# Meeting a Mixed Surface: A Minibinder against Golgi-Associated Plant Pathogenesis-Related Protein 1

How does a small protein hold a surface that is greasy in one place and charged in the next? The site on Golgi-associated plant pathogenesis-related protein 1 poses this problem. A target strand offers L67 and W69, with Y72 just beyond it. Around them lie the positive side chains of K53 and R82, the negative E86, and two histidines, H54 and H103. A binder must cover the nonpolar parts, pair with the charges, and satisfy the strand's backbone.

Every structure and every binding effect described here is computed; none has been measured.

Target sequence: MGKSASKQFADEVLRAHNDYRQKHGVPSLKLCKKLNREAQQYAEALASTKVLKHSPESSRGQYGENLAWASYDQPGKEVADRWYNEIKDYNFQHPGFTSGTGHFTAMVWKSTTKMGVGKASTSDGSSFVVARYLPAGNVVNQGFFEDNVLPPKK

Starting minibinder: QRIIFDLTYGGLYLYYFDENGNEKKIRLPPLFYSHHHTYDIEELQKIAEEYRRLDEEERRRRRRRQ

Predicted starting complex, target first:
């Protein structure tokens, strides 16, 4: 078994991210083996405790982090689509951090170059997904959202 | 019933699908973030069911007034 299934999930999520990033004219992300391993380990920790919380490292800004729990096994494309769809609430005329758009802005953050992602299922069929981004996006200092969250082409 | 919780630093969001397959998104109140930003899934599921019930009741009331 090894990591073949987790690599397949990570590749699916990466592909969806990069399809969206292309629509925004920003460079593709690359998977980082260390981020994948650590995201998978964290997803397993969340599944073992059945709580949903950001890691201490992400809270200190060491990387960006998107989290999800669902009552079922989540396909990677579905997770990416759901997070990206927050774009409908993002106001490109007033760039900045706004409630309900933080998953989307993390996904398309221009200066982020690497990603890692993991998924862990529980016995009841639910699943936890952890995505991590390096460098961290969602920097709230003046100008950062304008420079890093670009509107989609056309 | 499929439900989803998405967590970002801007809040905790519940997704569910109504009987027509329409996706509904509800931002859960800040009281559910806890002091340690820890969310017990079983507790959240109970809260989510109550919010869904109330949302559906409000929609029925609006339809009756139209």
């Amino acid at each position: 078994m090894g990591k073949s299934a987790s690599k397949q999930f990570a590749d699916e999520v990466l592909r969806a991210h990069n399809d969206y990033r292309q629509k925004h004219g920003v460079p593709s992300l690359k998977l980082c083996k260390k981020l994948n391993r650590e995201a998978q380990q964290y997803a397993e920790a969340l599944a073992s405790t059945k709580v949903l919380k950001h890691s201490p490292e992400s809270s200190r800004g060491q990387y960006g982090e998107n989290l999800a729990w669902a009552s079922y096994d989540q396909p990677g494309k579905e997770v990416a689509d759901r997070w990206y769809n927050e774009i409908k609430d993002y106001n490109f005329q007033h760039p900045g951090f706004t409630s309900g758009t933080g998953h989307f802005t993390a996904m398309v953050w221009k200066s982020t170059t690497k990603m890692g992602v993991g998924k862990a299922s529980t016995s009841d069929g639910s699943s936890f997904v952890v995505a991590r981004y390096l460098p961290a996006g969602n920097v709230v200092n003046q100008g950062f959202f304008e420079d890093n969250v670009l509107p989609p082409k056309k | 019933q499929r439900i989803i919780f998405d967590l970002t630093y801007g809040g905790l969001y519940l997704y569910y699908f109504d009987e027509n397959g329409n996706e509904k998104k509800i931002r859960l109140p800040p009281l559910f973030y806890s002091h340690h930003h820890t969310y017990d899934i079983e507790e959240l599921q109970k809260i989510a069911e109550e919010y869904r019930r109330l949302d559906e009741e409000e929609r029925r009331r609006r339809r009756r007034r139209q």

In the starting model, the binder's first strand runs beside the target strand. Binder residues I3, F5 and L7 form backbone hydrogen bonds with target residues S71, W69 and L67, while I4 and D6 reach R82. Each round edits the template, the best design so far. Edits made together share one outcome, so none can be credited or blamed alone.

## 1. D6P, R27W

Modeling suggests that, upon D6P and R27W, the binder loses much of its affinity for the target. The template stays as it is. In it, D6 forms a salt bridge with R82, hydrogen-bonds to W83 and packs against H103, while R27 hydrogen-bonds to S99. The variant has no dependable placement on the target, so its new contacts cannot be read. One likely factor is that proline has no charge to offer R82.

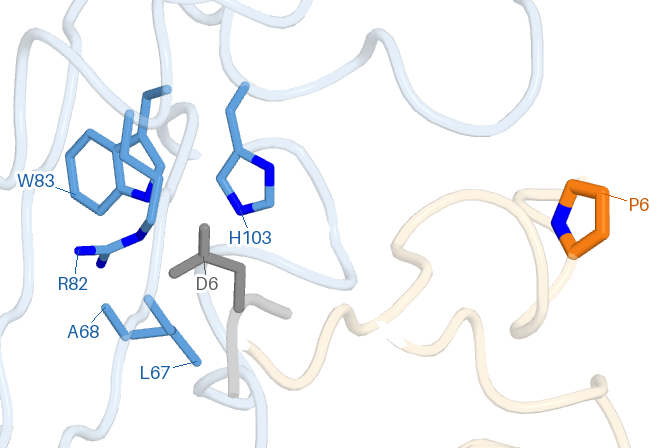
Modelled D6P laid onto the template's pose, with the old side chain gray, the new one orange, and target residues L67, A68, R82, W83 and H103 blue. Throughout, dashed lines are the polar contacts of just the one model drawn; the discussion ignores those that don't recur across predictions.

## 2. F5M, Y9N, Q45F

Following F5M, Y9N and Q45F, predicted binding to the target is greatly reduced, and the template is kept. There, F5 and Q45 both pack on W69, and F5 also pairs with its backbone. Y9 packs on H54 and S59 and hydrogen-bonds to S58 and to the backbone of S58 and S59. The variant again lacks a reliable pose. Asparagine is smaller than tyrosine and has no ring, which may leave H54 less covered.

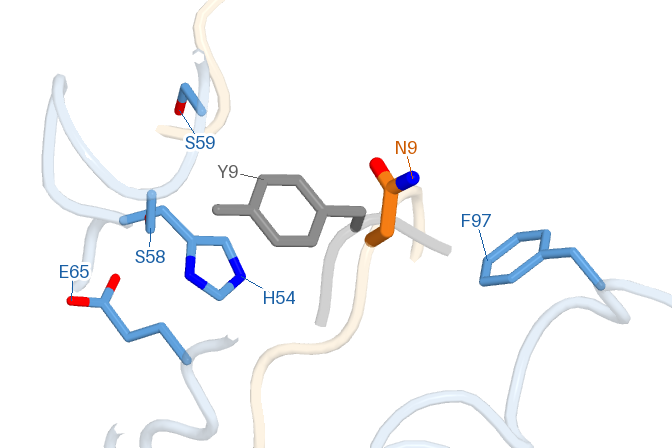
Y9N beside target residues H54, S58, S59, E65 and F97.

## 3. I3R, F5N, Y39E

Consequence of I3R, F5N and Y39E: much weaker binding, by prediction. The template is unchanged. Its I3 and F5 both pack on W69 and bond through their backbones to S71 and W69, while Y39 packs on L52 and pairs with its backbone. No trustworthy pose emerges for the variant. Probably the polar replacements suit the nonpolar surfaces of W69 and L52 poorly.

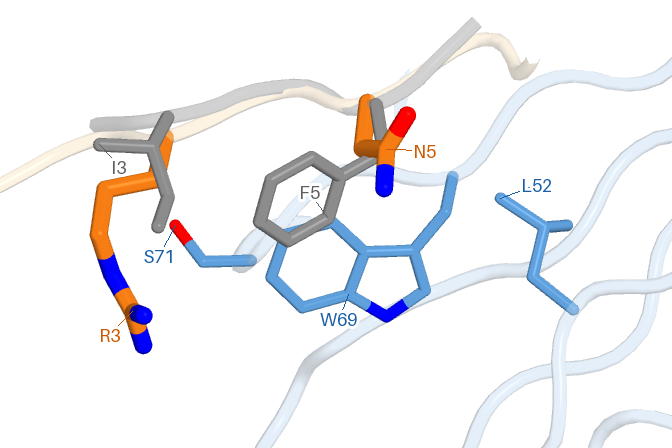
I3R and F5N beside target residues L52, W69 and S71.

## 4. D6Q, Y9Q, Y15E, K25L

Modeling suggests that, upon D6Q, Y9Q, Y15E and K25L, the binder loses affinity for the target by a wide margin. The template carries on. In it, D6 pairs with R82, Y15 packs on R82, Y9 holds H54, S58 and S59, and the side chain of K25 hydrogen-bonds to the backbone of G100. The variant's placement is too uncertain to show what replaces these contacts. Glutamine is polar but uncharged, so it presumably cannot replace the D6 salt bridge.

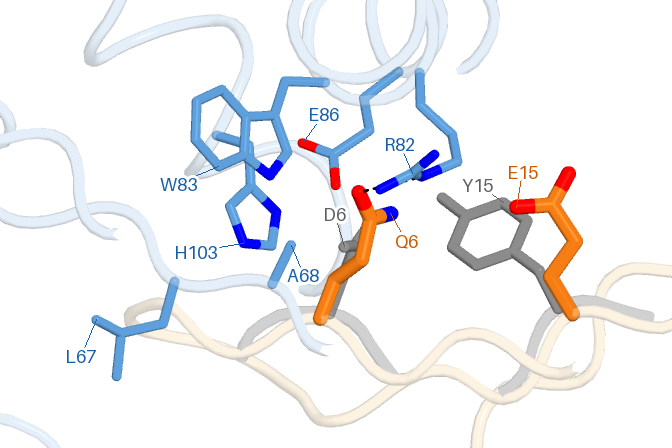
D6Q and Y15E beside target residues L67, A68, R82, W83, E86 and H103.

## 5. I3V, L7V, Y15W, T38D

Following I3V, L7V, Y15W and T38D, binding to the target is predicted to be far poorer, so the template remains. Its L7 sits among L52, K53, H54 and L67, I3 covers W69, Y15 packs on R82, and T38 packs on V51 and K53. The model gives the variant no settled pose. Valine is nonpolar like the residues it replaces but smaller, so it may fill less of the space at positions 3 and 7.

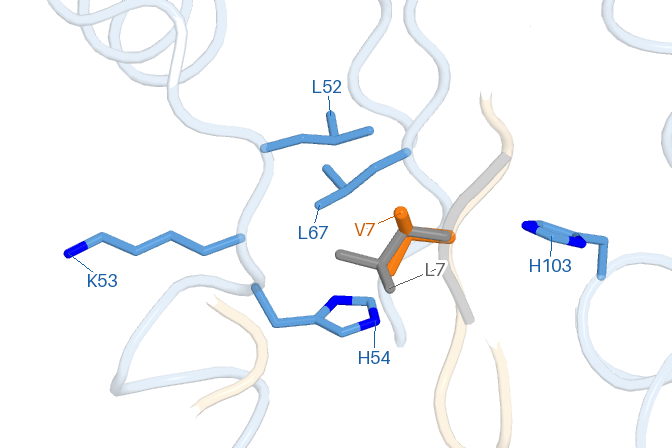
L7V beside target residues L52, K53, H54, L67 and H103.

## 6. T8G, E23L, T38E

Consequence of T8G, E23L and T38E: much stronger predicted binding. This design becomes the template. T8 packed on H103, whereas G8 only grazes H54 and H103. E23 had no steady partner, but L23 packs on R82. T38 packed on V51 and K53; E38 keeps K53 and adds a salt bridge to it. That pairing of opposite charges is a plausible contributor, though the three edits are not separated.

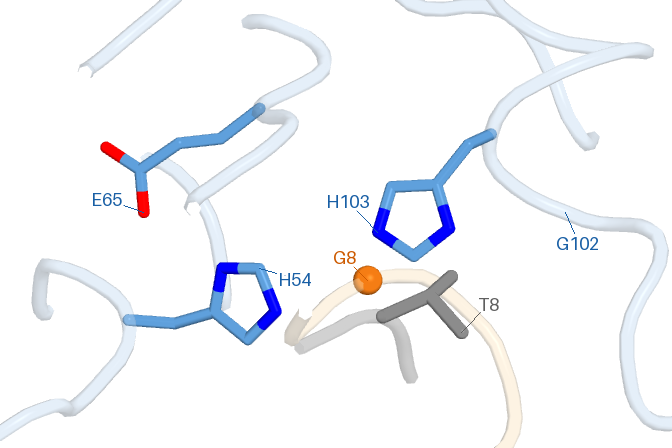
T8G beside target residues H54, E65, G102 and H103.

## 7. I4R, K25R

Modeling suggests that, upon I4R and K25R, the binder loses a great deal of affinity for the target. The template from round 6 stands. Its I4 packs on A70, Y72 and R82; its K25 now forms a salt bridge with E86 as well as its hydrogen bond to the backbone of G100. The variant yields no dependable pose. A likely problem is R4, which would bring a second positive charge towards R82.

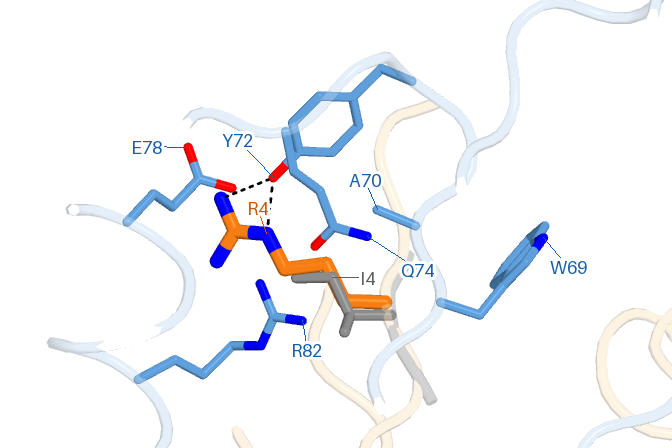
I4R beside target residues W69, A70, Y72, Q74, E78 and R82.

## 8. I3V, G10L, L12R, E38D

Following I3V, G10L, L12R and E38D, binding to the target is, by prediction, severely reduced. The template does not change. There, I3 packs on W69 and E38 pairs with K53, while G10 lies lightly against F97 and S99, and L12 against L52. The variant's pose cannot be trusted. D38 keeps the negative charge on a shorter side chain, so charge alone does not account for the result.

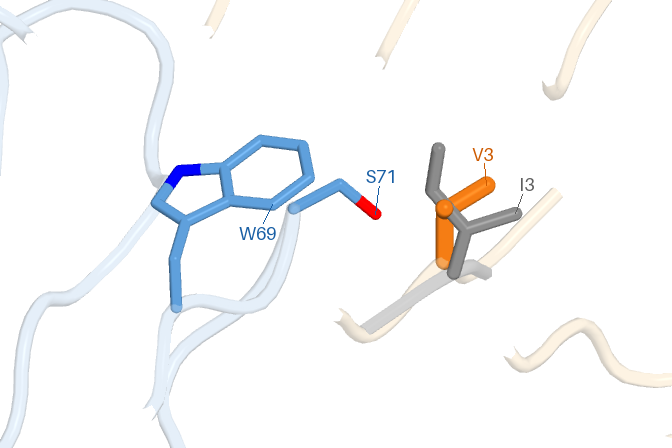
I3V beside target residues W69 and S71.

## 9. I4A, F5M, D6S, K25M

Consequence of I4A, F5M, D6S and K25M: markedly weakened binding, according to the model. The template is retained. This time the variant's contacts can be read. M5 keeps both the packing and the backbone pairing with W69. A4 still packs on A70 and R82 but loses Y72. S6 keeps the hydrogen bond to W83 but loses R82, and M25 trades E86 and G100 for slight contact with K88 and D89. The loss of two salt bridges, to R82 and E86, probably matters.

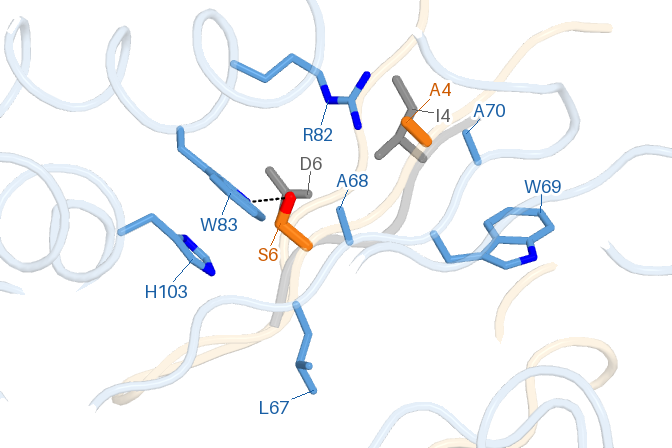
D6S and I4A beside target residues L67, A68, W69, A70, R82, W83 and H103.

## 10. Y13K, K25R, I26L, D40Q

Modeling suggests that, upon Y13K, K25R, I26L and D40Q, the binder gains affinity for the target. It becomes the new template. Y13 packed on G100 and hydrogen-bonded to S99 and to the backbone of G100. K13 gives up S99, keeps G100 and forms a salt bridge with E86. R25 no longer has a steady contact, so the partner for E86 has moved from position 25 to position 13. L26 has no steady contact, and Q40, like D40, only skims K50 and V51. Elsewhere, D6 gains packing on W83, F17 packs on Y72, and the backbone of G8 bonds to H54, while I4 loses A70 and R27 loses S99. The lysine's charge is a reasonable, unisolated explanation.

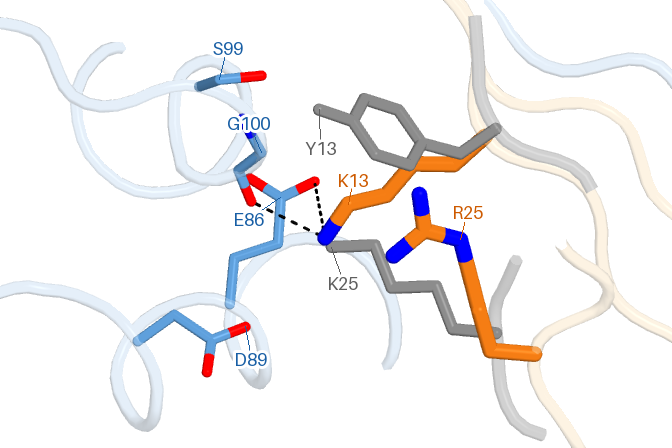
Y13K and K25R beside target residues E86, D89, S99 and G100.

## 11. D6E, L7V, G8P, Y39W

Following D6E, L7V, G8P and Y39W, predicted binding to the target drops steeply, and the round 10 template is kept. E6 retains the salt bridge to R82 and the hydrogen bond to W83, but lies close to the like-charged E86. V7 loses packing on K53 and H54 and the backbone pairing with L67. P8 packs on G100 and H103 but loses G8's backbone bonds to H54 and H103. W39 keeps its backbone pairing with L52. The smaller V7 probably covers less of the surface.

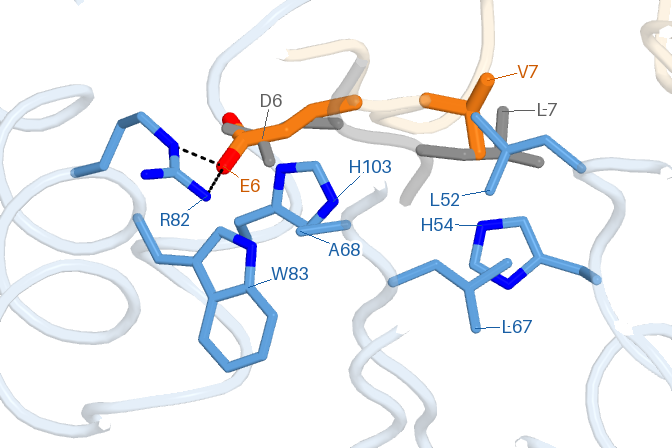
D6E and L7V beside target residues L52, H54, L67, A68, R82, W83 and H103.

## 12. I4Y, L7W, G8Q, Y9G

Consequence of I4Y, L7W, G8Q and Y9G: far weaker binding, as modelled. The template holds. Its I4 packs on Y72 and R82, L7 fills the space by L52, K53, H54 and L67, G8 bonds through its backbone to H54 and H103, and Y9 now packs on F97, N138 and V140. The variant has no clear pose. Tryptophan is much larger than leucine and may not fit at position 7.

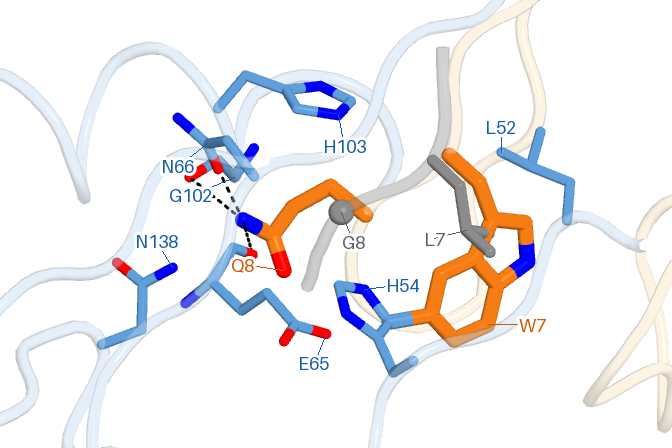
L7W and G8Q beside target residues L52, H54, E65, N66, G102, H103 and N138.

## 13. Q1H, D6T, Y9N, Y39N

Modeling suggests that, upon Q1H, D6T, Y9N and Y39N, the binder loses affinity for the target, and by a large amount. The template is not replaced. H1 loses the backbone hydrogen bond that Q1 makes to S71. T6 keeps only its packing on W83. N9 retains F97 and N138 but not V140, and N39 even adds contacts with L52. Away from the edits, E38 loses V51 and K53. Uncharged threonine cannot form D6's salt bridge with R82, a probable part of the loss.

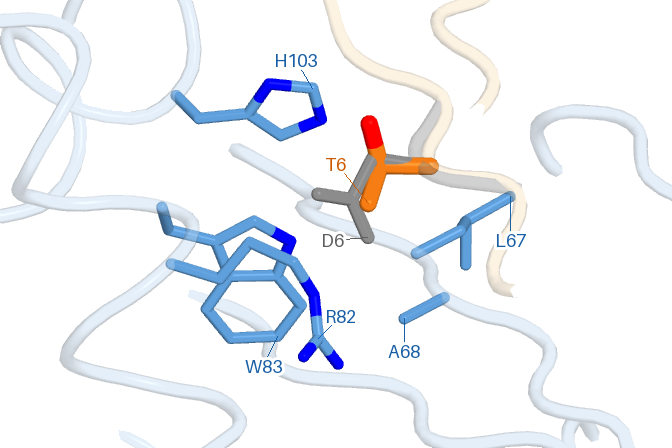
D6T beside target residues L67, A68, R82, W83 and H103.

## 14. Y9A, H35E

Following Y9A and H35E, binding to the target is predicted to be enhanced, and this design becomes the template. A9 keeps packing on F97 and N138 but gives up V140. Position 35 has no steady contact before or after. E38 loses its salt bridge to K53, though it still packs there. The contacts, fewer than before, do not explain the gain.

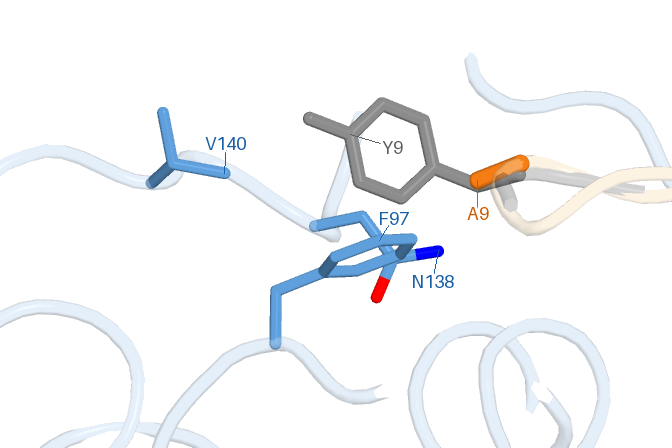
Y9A beside target residues F97, N138 and V140.

## 15. G8N, Q45I

Consequence of G8N and Q45I: weakened binding, the model predicts. The round 14 template remains. N8 keeps a backbone bond to H54 and gains side-chain hydrogen bonds to N66 and to the backbone of G102, but its backbone bond to H103 gives way to packing. I45 packs on W69 just as Q45 does. E38 regains its salt bridge to K53 but loses V51, and A9 exchanges N138 for a backbone bond to H54. These mixed changes leave the loss unexplained.

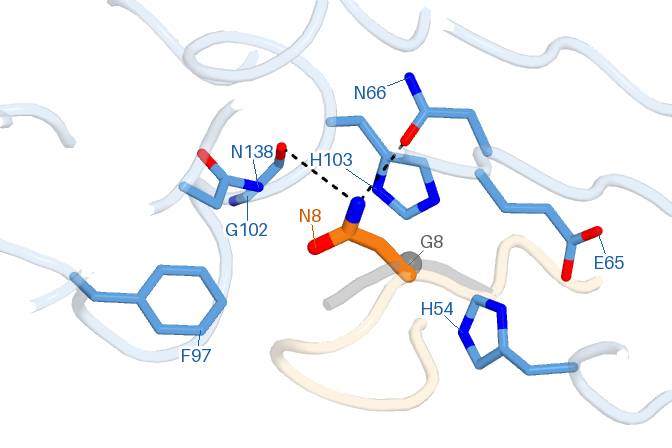
G8N beside target residues H54, E65, N66, F97, G102, H103 and N138.

## 16. L7Y, G8S, A9E, K13F

Modeling suggests that, upon L7Y, G8S, A9E and K13F, the binder loses affinity for the target heavily. The template survives unchanged. Y7 reproduces all of L7's listed contacts. S8 packs on H103 but loses both backbone bonds, and E9 keeps F97 and hydrogen-bonds to N138. F13 still packs on G100 but loses its hydrogen bond there and the salt bridge to E86. Phenylalanine has no charge for E86, which may be part of the cost.

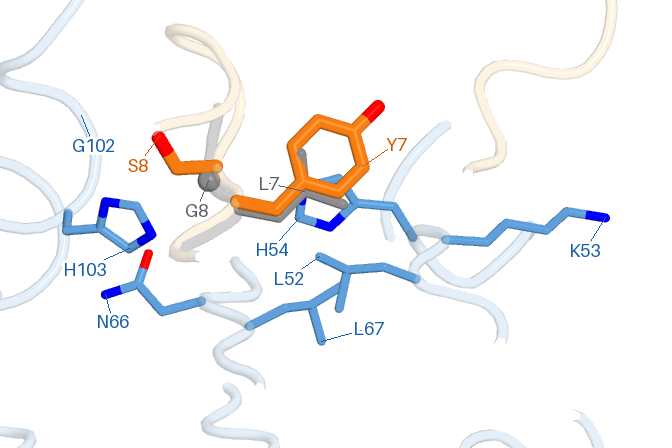
L7Y and G8S beside target residues L52, K53, H54, N66, L67, G102 and H103.

## 17. Q1S, L7D, I41V

Following Q1S, L7D and I41V, binding to the target is, in the model, strongly reduced, and the template stays. S1 keeps the backbone bond to S71, and V41 keeps its backbone pairing with K50 and its packing on K50, W69 and F128. D7 keeps its backbone bonds but no longer packs on K53 or H54. A charged side chain beside L52 and L67 is probably unfavorable.

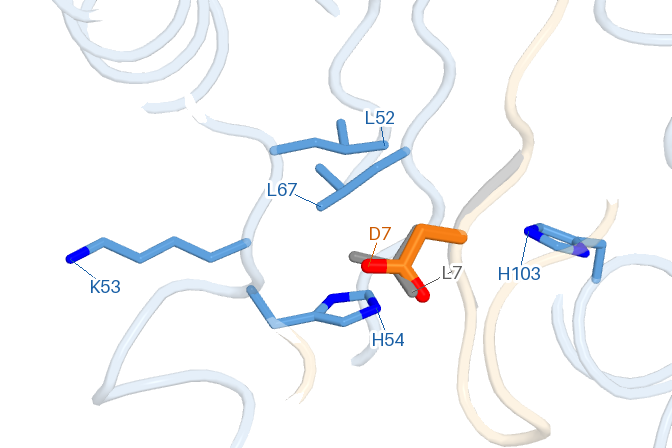
L7D beside target residues L52, K53, H54, L67 and H103.

## The Best Design

The best design is the one from round 14, predicted to bind far better than the starting minibinder.

Final sequence: QRIIFDLGAGGLKLYYFDENGNLKRLRLPPLFYSEHHEYQIEELQKIAEEYRRLDEEERRRRRRRQ

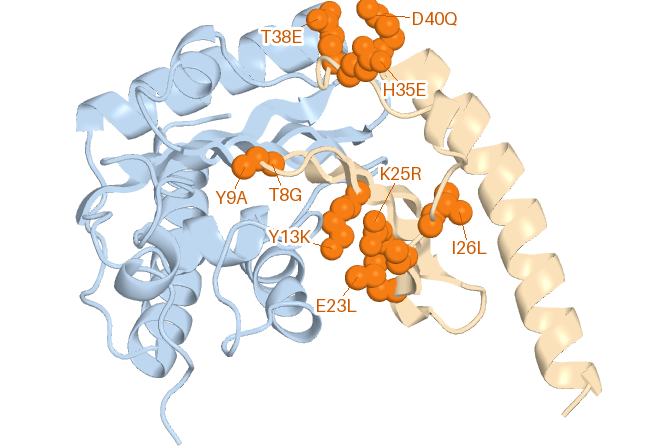
The whole final complex, with the target pale blue, the binder pale orange, and the side chains that differ from the start as orange spheres.

## What This Target Wants from a Binder

The predictions favor a nonpolar first strand paired with the target's own. I3 and F5 cover W69, I4 lies on Y72 and R82, and L7 sits among L52, K53, H54 and L67. Every set of edits that touches these positions is predicted to do far worse, whether the new side chain is smaller, larger or polar. Since those edits always came in company, the cost of each is unknown.

Position 6 favors aspartate, which pairs with R82 and reaches W83. Proline, glutamine, serine, threonine and even glutamate all appear in losing sets. At position 13, lysine suits E86, and the set that replaces it with phenylalanine loses. Glutamate at position 38 can pair with K53, although the best model keeps only packing there, and leucine at position 23 can rest on R82.

Near H54 and H103, glycine at position 8 and alanine at position 9 belong to the best design. Proline, glutamine, serine and asparagine at position 8 all come with losses, the asparagine set having the mildest. Larger or more polar side chains at position 9 have not helped since alanine arrived or before, but the gain with alanine remains unexplained.

The advice, then, is to keep the nonpolar strand and its backbone pairing, set opposite charges against R82 and E86, and avoid a positive charge near R82 or a negative one beside L52 and L67. Contacts alone are not a sufficient guide: several variants keep most of theirs and are still predicted to bind less well.